# Mutating an antibody against a NIL domain-containing protein

The target is a NIL domain-containing protein from Bacteroidota.

Target sequence: MKLNLLSCDAQRPDRRAIANCIVAISSNISESLSNELTGILLEGDAVEIEIEDKDTASALRALRKLDIDYEIIE

Starting antibody Fv, with heavy chain (HC) and light chain (LC) each numbered sequentially: VH: QVQLVESGGGVVQPGRSLRLSCAASGFYFKYAIMHWVRQTPDRGLEWVAIISDDGSEKFYADSVKGRFTISRDNYKNTLYLQMNSLRAEDTAVYFCARGADSERSRFLLKYWGQGTLVTVSS VL: DIQMTQSPSTLSASVGDRVTITCRASQSIYDTLAWYQQKPGKAPKLLIYKASRLFTGVPSRFSGSGSGTEFTLTISGLQPDDFVTYYCLQYNSPPTFGQGTKVEIK

Folding the sequences together gives this model.
């Protein structure tokens, strides 16, 4: 499943938690790449990630709780 | 493309019940936060209720609390509003709406249906 | 309840004009402010969210600004289809709407 991560809507984004979440839910993203993607997202640009099909609902809830707005790309 | 189609509106007497439906297509309904909103010419737009993606959390405007129930069937991609003990002031066009996906923006109404008219009069 | 006060209630303008609509919140809502357009007999359509962010497919003549308690929608170069009603919405808590601004042709 492909996601477009649109924004972090939090007043004070938790950069470390976001980066850790992206690593945890993504199929093939390193810690280094995740930190770069998190930086881009927090600067206001959309980023695309691919998540594994297992536990899709849990992955989406984790992003939601970090105040990340997303769009499912099909 | 996101589509939301409301149905079940009509004319009913005060104290009666009515059930609204909203058929959803063009997105993964089971992952979406959903709302009901209503509109009258004199009172404008009023948020009515929200339901979480799995239906486990529901919240209502004070004006409808205890009388209205929001529910969903994720197998049928359908949102519902059960309206009991209807009053004249419940007369409105009722819209279903899809919320944003982040927790902070869950009350942001991204997409709306075209609405269904409910008239409560004697 | 967070109350939203929208002004003006009615605005007269001509095609090509630049107009500004204001919305004021009864307490700070940070940037959790959206603007909607509603044509007669239709549902509202989202224009702006997060005070200033343009929603997908919305023309760039629409812009938003503000934070805290005071917010503005600006329409630069009014088009014939823009002579309709506009609403603000706060979404910091269960939503409340402004009472609307009808933009009328002069």
């Amino acid at each position: 499943m492909k996601l477009n991560l649109l924004s972090c809507d939090a007043q004070r984004p938790d950069r470390r938690a976001i980066a850790n979440c992206i690593v945890a839910i993504s199929s093939n993203i390193s810690e280094s790449l995740s930190n770069e993607l998190t930086g881009i997202l927090l600067e206001g640009d959309a980023v695309e990630i691919e998540i594994e099909d297992k536990d899709t609902a849990s992955a989406l809830r984790a992003l939601r709780k970090l105040d990340i707005d997303y769009e499912i790309i099909e | 493309q996101v589509q939301l189609v409301e149905s079940g509106g009509g004319v009913v007497q005060p104290g009666r019940s009515l059930r609204l439906s909203c058929a959803a297509s063009g997105f993964y309904f089971k992952y979406a936060i959903m709302h009901w909103v209503r509109q009258t010419p004199d009172r404008g737009l009023e948020w009515v209720a929200i339901i979480s993606d799995d239906g486990s959390e529901k919240f209502y405007a004070d004006s409808v609390k205890g009388r209205f129930t929001i529910s969903r069937d994720n197998y049928k991609n359908t949102l519902y509003l059960q309206m009991n003990s209807l009053r004249a002031e419940d007369t409105a066009v009722y819209f279903c709406a899809r919320g944003a996906d982040s927790e902070r923006s869950r009350f942001l109404l991204k997409y709306w249906g075209q609405g269904t008219l409910v008239t409560v009069s004697s | 309840d967070i109350q939203m006060t929208q002004s003006p209630s009615t605005l007269s303008a001509s095609v090509g004009d630049r107009v500004t609509i204001t919305c004021r919140a009864s307490q700070s809502i940070y940037d959790t402010l959206a603007w909607y357009q509603q044509k007669p007999g239709k549902a509202p359509k989202l224009l702006i969210y997060k005070a200033s962010r343009l929603f997908t497919g919305v023309p760039s003549r629409f812009s938003g600004s503000g934070s805290g308690t005071e917010f503005t929608l600006t329409i630069s170069g009014l088009q014939p289809d823009d002579f309709v009603t506009y609403y603000c919405l706060q979404y910091n808590s269960p939503p409340t709407f402004g009472q609307g601004t009808k933009v009328e042709i002069k």

All structures and binding effects here are computed predictions, and none has been measured.

## 1. HC Y28T

HC Y28T leaves predicted affinity about level, so the starting antibody remains the working design. In CDR-H1, Tyr28 rests against target Ile72 and Glu74, while the shorter threonine reaches only Ile72. The salt bridges from HC Asp53 and Asp54 to target Arg61 also disappear, at surprisingly little cost.

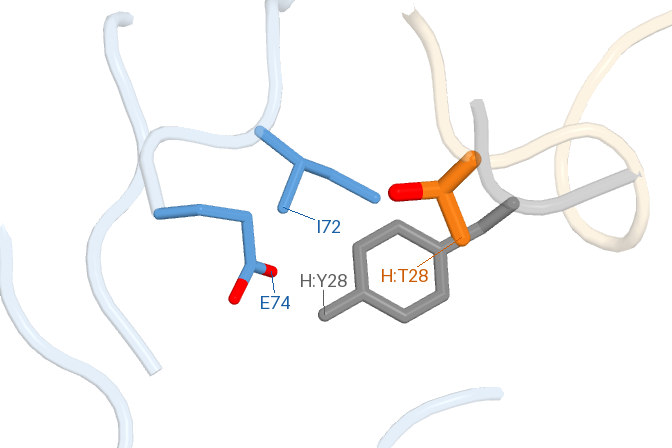
HC Y28T beside target Ile72 and Glu74, with the old side chain gray, the new one orange and the target blue. The close-ups each come from a single predicted structure, whose polar contacts are dashed; some don't hold up in repeat predictions, and the text doesn't count them.

## 2. LC R53K

With LC R53K, predicted affinity hardly moves, and arginine stays. This CDR-L2 residue only grazes target Ser7 and Gly44. Lysine keeps the charge and makes no lasting contact, so little changes.

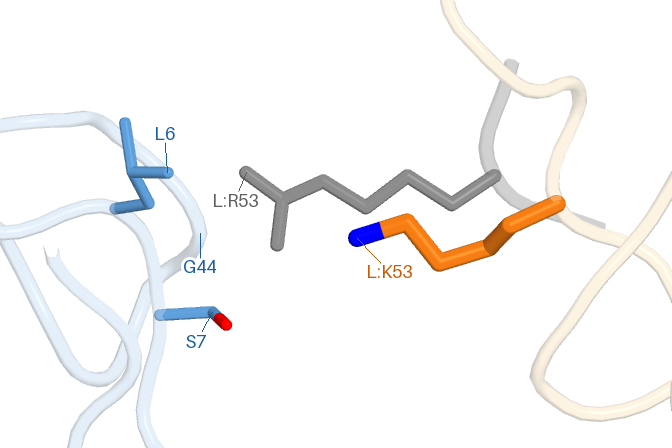
LC R53K with target Leu6, Ser7 and Gly44.

## 3. HC D54W/K110L

Predicted affinity falls sharply for HC D54W/K110L, and the mutant is dropped. Asp54 in CDR-H2 had paired with target Arg61, and Lys110 in CDR-H3 with target Asp69. Neither hydrophobic replacement can form a salt bridge. The mutant has no reliably modelled binding position, and the blame cannot be divided between the mutations.

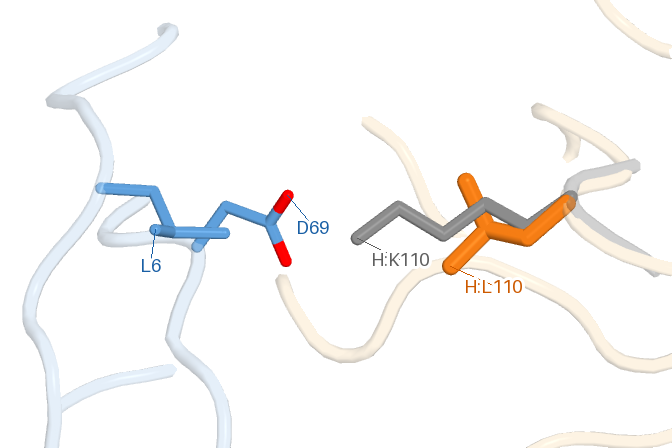
HC K110L overlaid on the earlier design's pose, with target Leu6 and Asp69.

## 4. LC Y30F

LC Y30F makes no real difference to predicted affinity and is not kept. Either ring at this CDR-L1 position lies against target Gln11, suggesting that the tyrosine hydroxyl adds little.

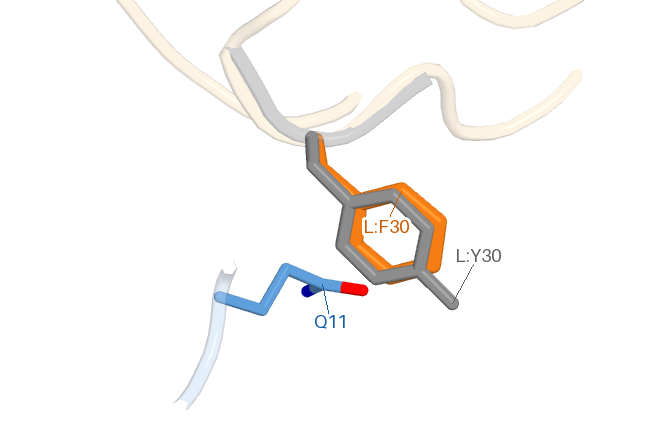
LC Y30F next to target Gln11.

## 5. HC D101Y

Predicted affinity rises with HC D101Y, which becomes the working design. Asp101 in CDR-H3 had put a negative charge close to target Asp69, and removing that repulsion probably helps. Tyrosine keeps the backbone hydrogen bond to Asp69 and the contact with target Tyr70, though the backbone bond to target Arg64 goes. HC Tyr28 also gains contact with target Met1.

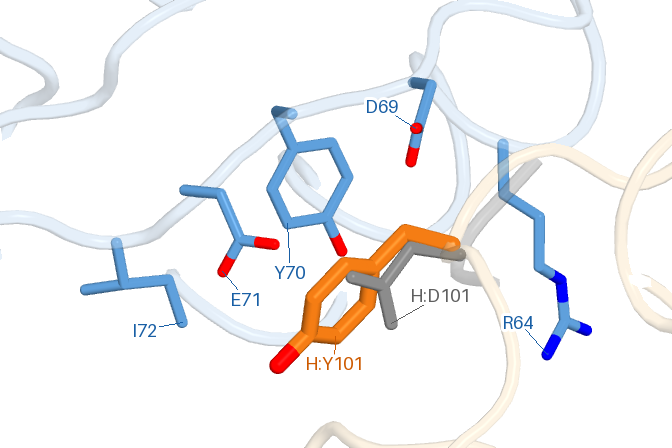
HC D101Y among target Arg64 and Asp69 through Ile72.

## 6. HC Y101A/LC P95G

HC Y101A/LC P95G raises predicted affinity, and both mutations are carried forward. Alanine preserves the Asp69 backbone bond and the Tyr70 contact, and also nestles against target Arg64, so a large ring seems unnecessary. Position 95 in CDR-L3 has no stable target contact as either proline or glycine. It could act through loop flexibility, but neither mutation can be credited alone.

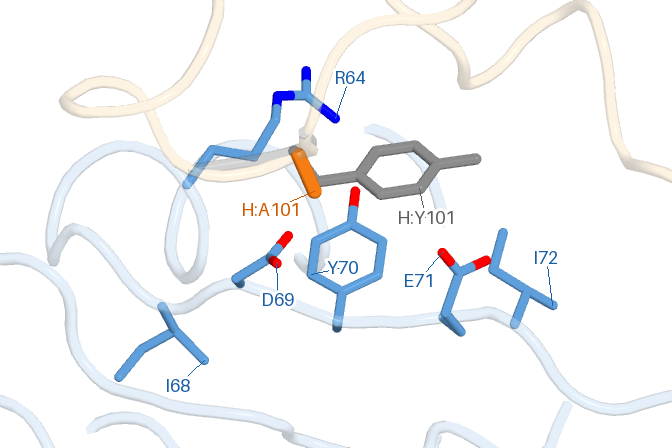
HC Y101A with target Arg64 and Ile68 through Ile72.

## 7. HC Y28I

Predicted affinity holds steady with HC Y28I, and the working design is unchanged. Isoleucine keeps target Ile72 but gives up Met1 and Glu74. Those contacts, at the ends of the target chain, appear dispensable.

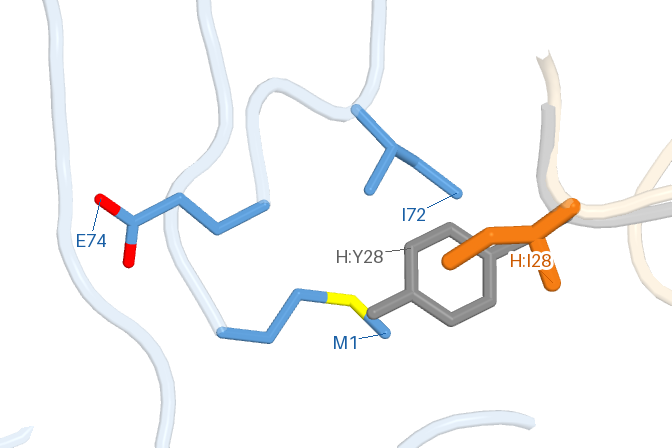
HC Y28I near target Met1, Ile72 and Glu74.

## 8. HC S105K

HC S105K brings a steep fall in predicted affinity and is discarded. Ser105 in CDR-H3 hydrogen-bonds to target Asp9. Lysine forms salt bridges with target Asp9 and Asp69 and a hydrogen bond to Ser7, while LC Lys50 loses its bond to the target Cys8 backbone.

The new contacts do not explain the fall. Perhaps a long, charged side chain crowds this spot, or costs more to strip of water than its salt bridges repay.

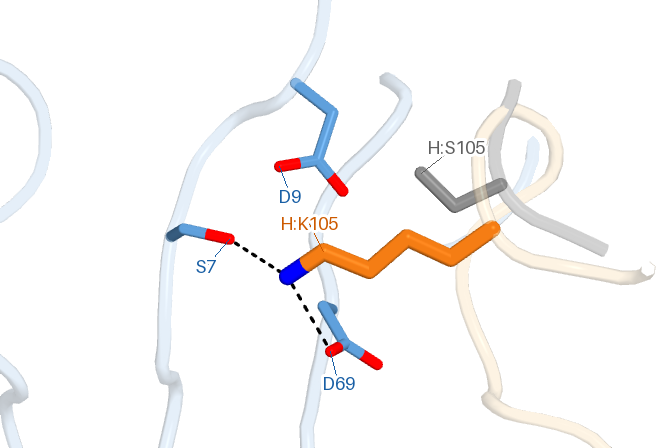
HC S105K with target Ser7, Asp9 and Asp69.

## 9. HC Y31H

Predicted affinity falls with HC Y31H, so tyrosine stays. This CDR-H1 ring covers Thr56, Ala57 and Leu60 on a target helix, along with Ile72 on a strand. The smaller, more polar histidine retains only Leu60 and Ile72, and probably covers this largely nonpolar patch less well.

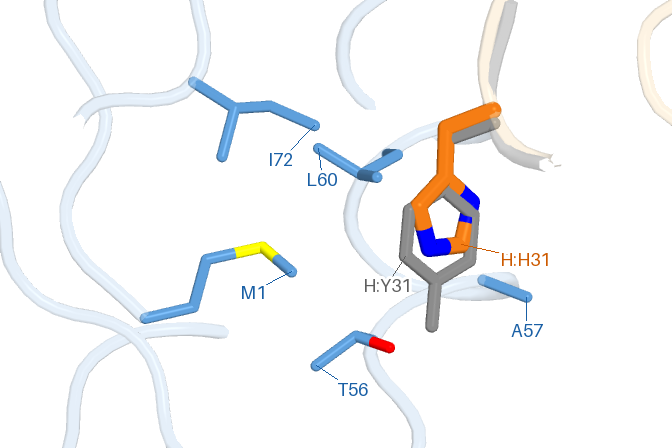
HC Y31H with target Met1, Thr56, Ala57, Leu60 and Ile72.

## 10. HC K110V

HC K110V lowers predicted affinity and is set aside. In the working design, Lys110 now forms salt bridges with target Asp69 and Glu71. Short, uncharged valine makes no steady contact, and the lost charge pairing is the likely cost.

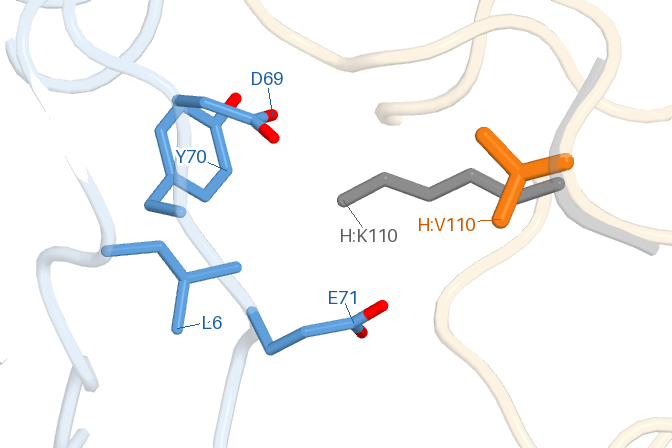
HC K110V with target Leu6, Asp69, Tyr70 and Glu71.

## 11. HC S102K

For HC S102K, predicted affinity falls a long way, and serine is retained. Ser102 in CDR-H3 hydrogen-bonds to target Asp9 and fits against Asp67, Ile68 and Asp69. The lysine mutant cannot be placed on the target with confidence. Despite the acidic neighbours, there may simply be no room for a long side chain.

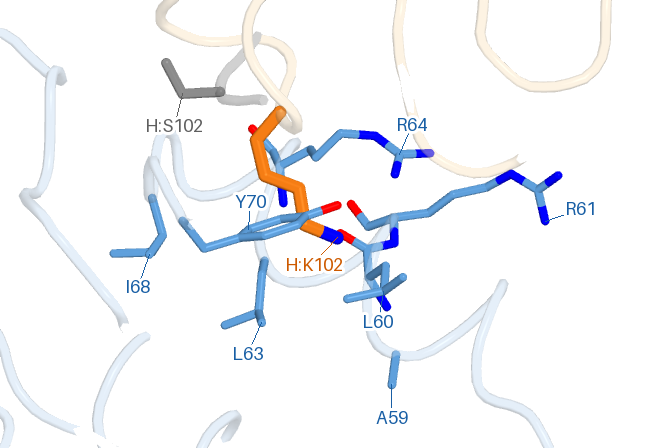
HC S102K overlaid on the earlier design's pose, with target Ala59, Leu60, Arg61, Leu63, Arg64, Ile68 and Tyr70.

## 12. HC A101Y/Y111W

Predicted affinity falls with HC A101Y/Y111W, and neither mutation is kept. Tyr101 retains the Asp69 backbone bond and Tyr70 contact but loses alanine's contact with target Arg64, which HC Glu103 now leans on. At CDR-H3 position 111, either ring only brushes target Glu71. The result fits a preference for alanine at 101, though the tryptophan could also be responsible.

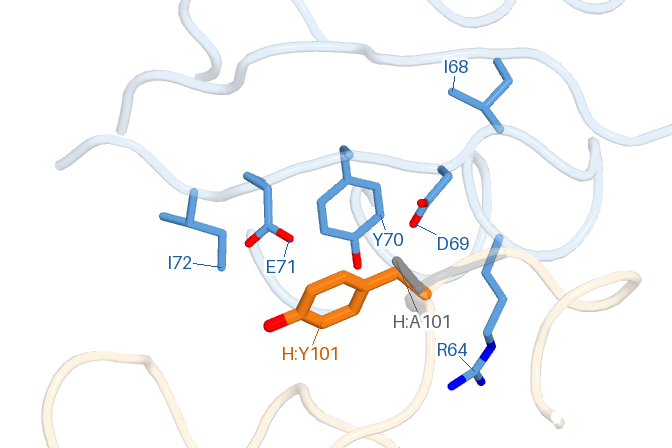
HC A101Y with target Arg64 and Ile68 through Ile72.

## 13. HC Y28F

HC Y28F leaves predicted affinity essentially unchanged and is not adopted. Phenylalanine touches target Ile72 and Glu74 but loses Met1. Every residue tried here reaches Ile72, which may be all this position needs to do.

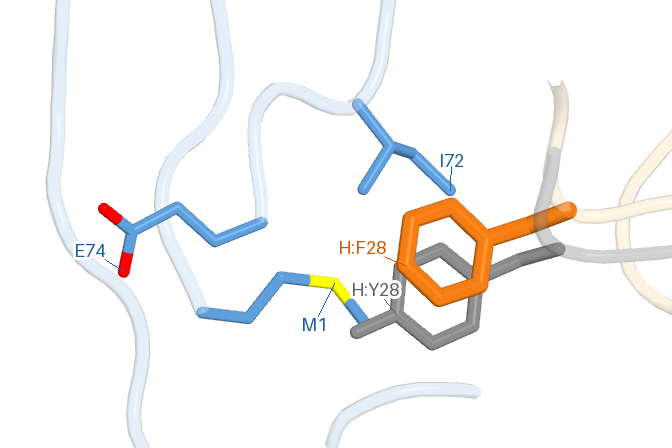
HC Y28F near target Met1, Ile72 and Glu74.

## 14. HC K110L

With HC K110L alone, predicted affinity falls steeply, so lysine stays. Leucine loses the salt bridges to target Asp69 and Glu71, and LC Lys50 loses its bond to the target Cys8 backbone. As with valine, the missing charge probably matters, though the contacts do not fully explain why leucine fares worse. This mutation could have been enough to account for the fall in mutant 3.

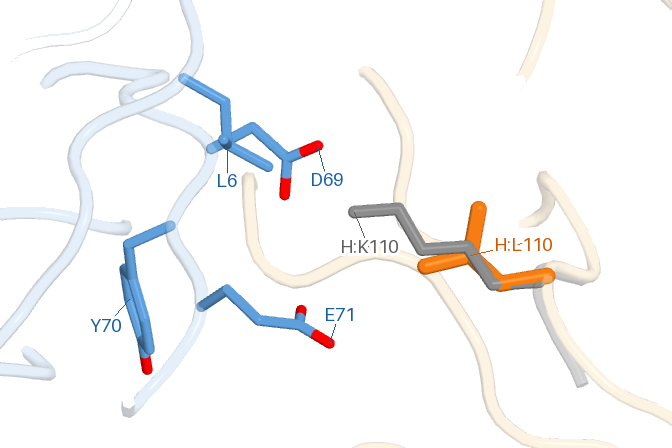
HC K110L with target Leu6, Asp69, Tyr70 and Glu71.

## 15. HC S102G/LC Y30W

HC S102G/LC Y30W sends predicted affinity far down and is dropped. Glycine loses serine's hydrogen bond to target Asp9 and only skims Arg64 and Asp67 through Asp69. HC Arg104 also loses contact with Asp9. LC Trp30 still lies against target Gln11, so glycine is the likelier cause, although it is not tested alone.

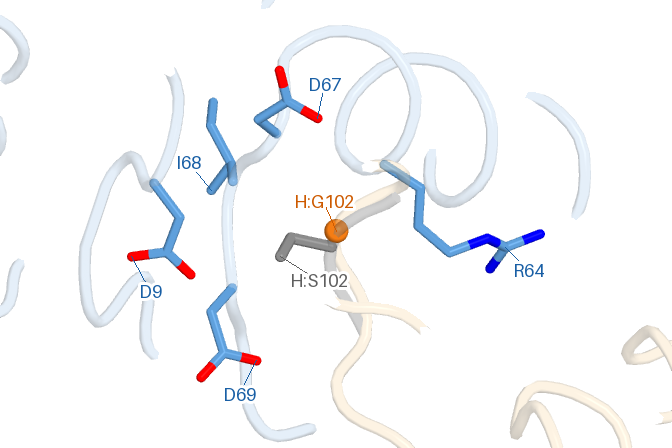
HC S102G with target Asp9, Arg64, Asp67, Ile68 and Asp69.

## 16. LC T32Y

Predicted affinity rises with LC T32Y, making this the working design. Thr32 in CDR-L1 had no stable target contact. The longer tyrosine reaches a target loop, hydrogen-bonding to the Asp9 backbone and to Gln11, against which it also rests.

The neighbours adjust too. LC Asp31 gains a hydrogen bond to Gln11, and LC Lys50 trades its Cys8 bond for contact with Asp9, while HC Arg104 lets go of Gln11. A firmer hold on this polar loop plausibly explains the gain.

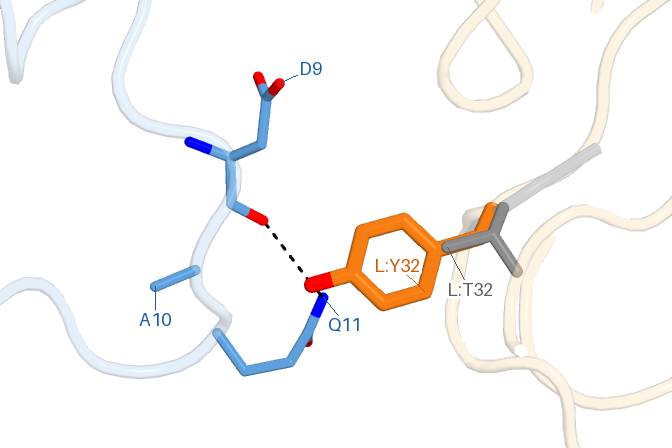
LC T32Y with target Asp9, Ala10 and Gln11.

## 17. LC Y32V

LC Y32V lowers predicted affinity, so tyrosine is kept. Valine has no lasting target contact, and the LC Asp31 bond to target Gln11 and LC Lys50 contact with target Asp9 vanish too. Valine and threonine are similar in size, so both are probably too short to reach the loop.

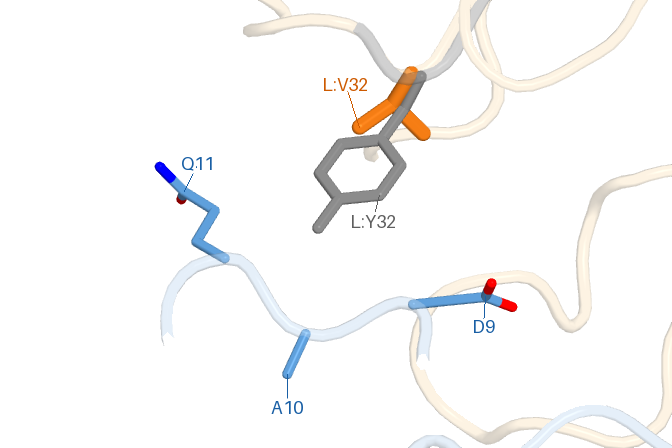
LC Y32V with target Asp9, Ala10 and Gln11.

## The final design

The best design is mutant 16, which differs from the start by HC D101A/LC T32Y/LC P95G. Its predicted affinity is far higher than the starting antibody's, and its interface is modelled with confidence.

Final sequence: VH: QVQLVESGGGVVQPGRSLRLSCAASGFYFKYAIMHWVRQTPDRGLEWVAIISDDGSEKFYADSVKGRFTISRDNYKNTLYLQMNSLRAEDTAVYFCARGAASERSRFLLKYWGQGTLVTVSS VL: DIQMTQSPSTLSASVGDRVTITCRASQSIYDYLAWYQQKPGKAPKLLIYKASRLFTGVPSRFSGSGSGTEFTLTISGLQPDDFVTYYCLQYNSPGTFGQGTKVEIK

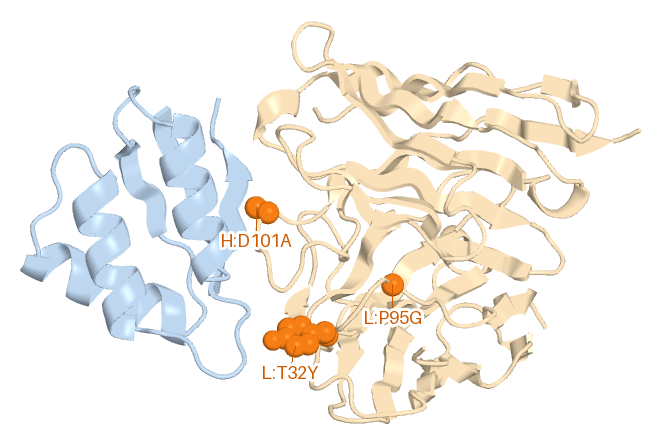
The whole final complex, with the target pale blue, the antibody pale orange and the changed side chains as orange spheres.

## What this target wants

The predictions favor a CDR-H3 fitted closely to the target's acidic residues. HC Lys110 supplies positive charge to target Asp69 and Glu71, and HC Arg98 also pairs with Glu71. HC 102 and 105 do best with serine, small and able to hydrogen-bond to target Asp9. HC 101 prefers an uncharged residue, with alanine in the best design.

On either side, the predictions favor tyrosine: HC Tyr31 over the patch around target Leu60 and Ile72, and LC Tyr32 reaching target Asp9 and Gln11. HC Asp53 and Asp54 pair with the target's helical arginines, and LC Arg53 ends up paired with Asp9, though the value of these bridges is less certain. HC 28 tolerates varied side chains, and LC 30 accepts phenylalanine.

The predictions argue against a negative charge beside target Asp69, hydrophobic replacements for HC Lys110, histidine at HC 31 and short side chains at LC 32. They also disfavor lysine at HC 102 or 105, however inviting the nearby acids look.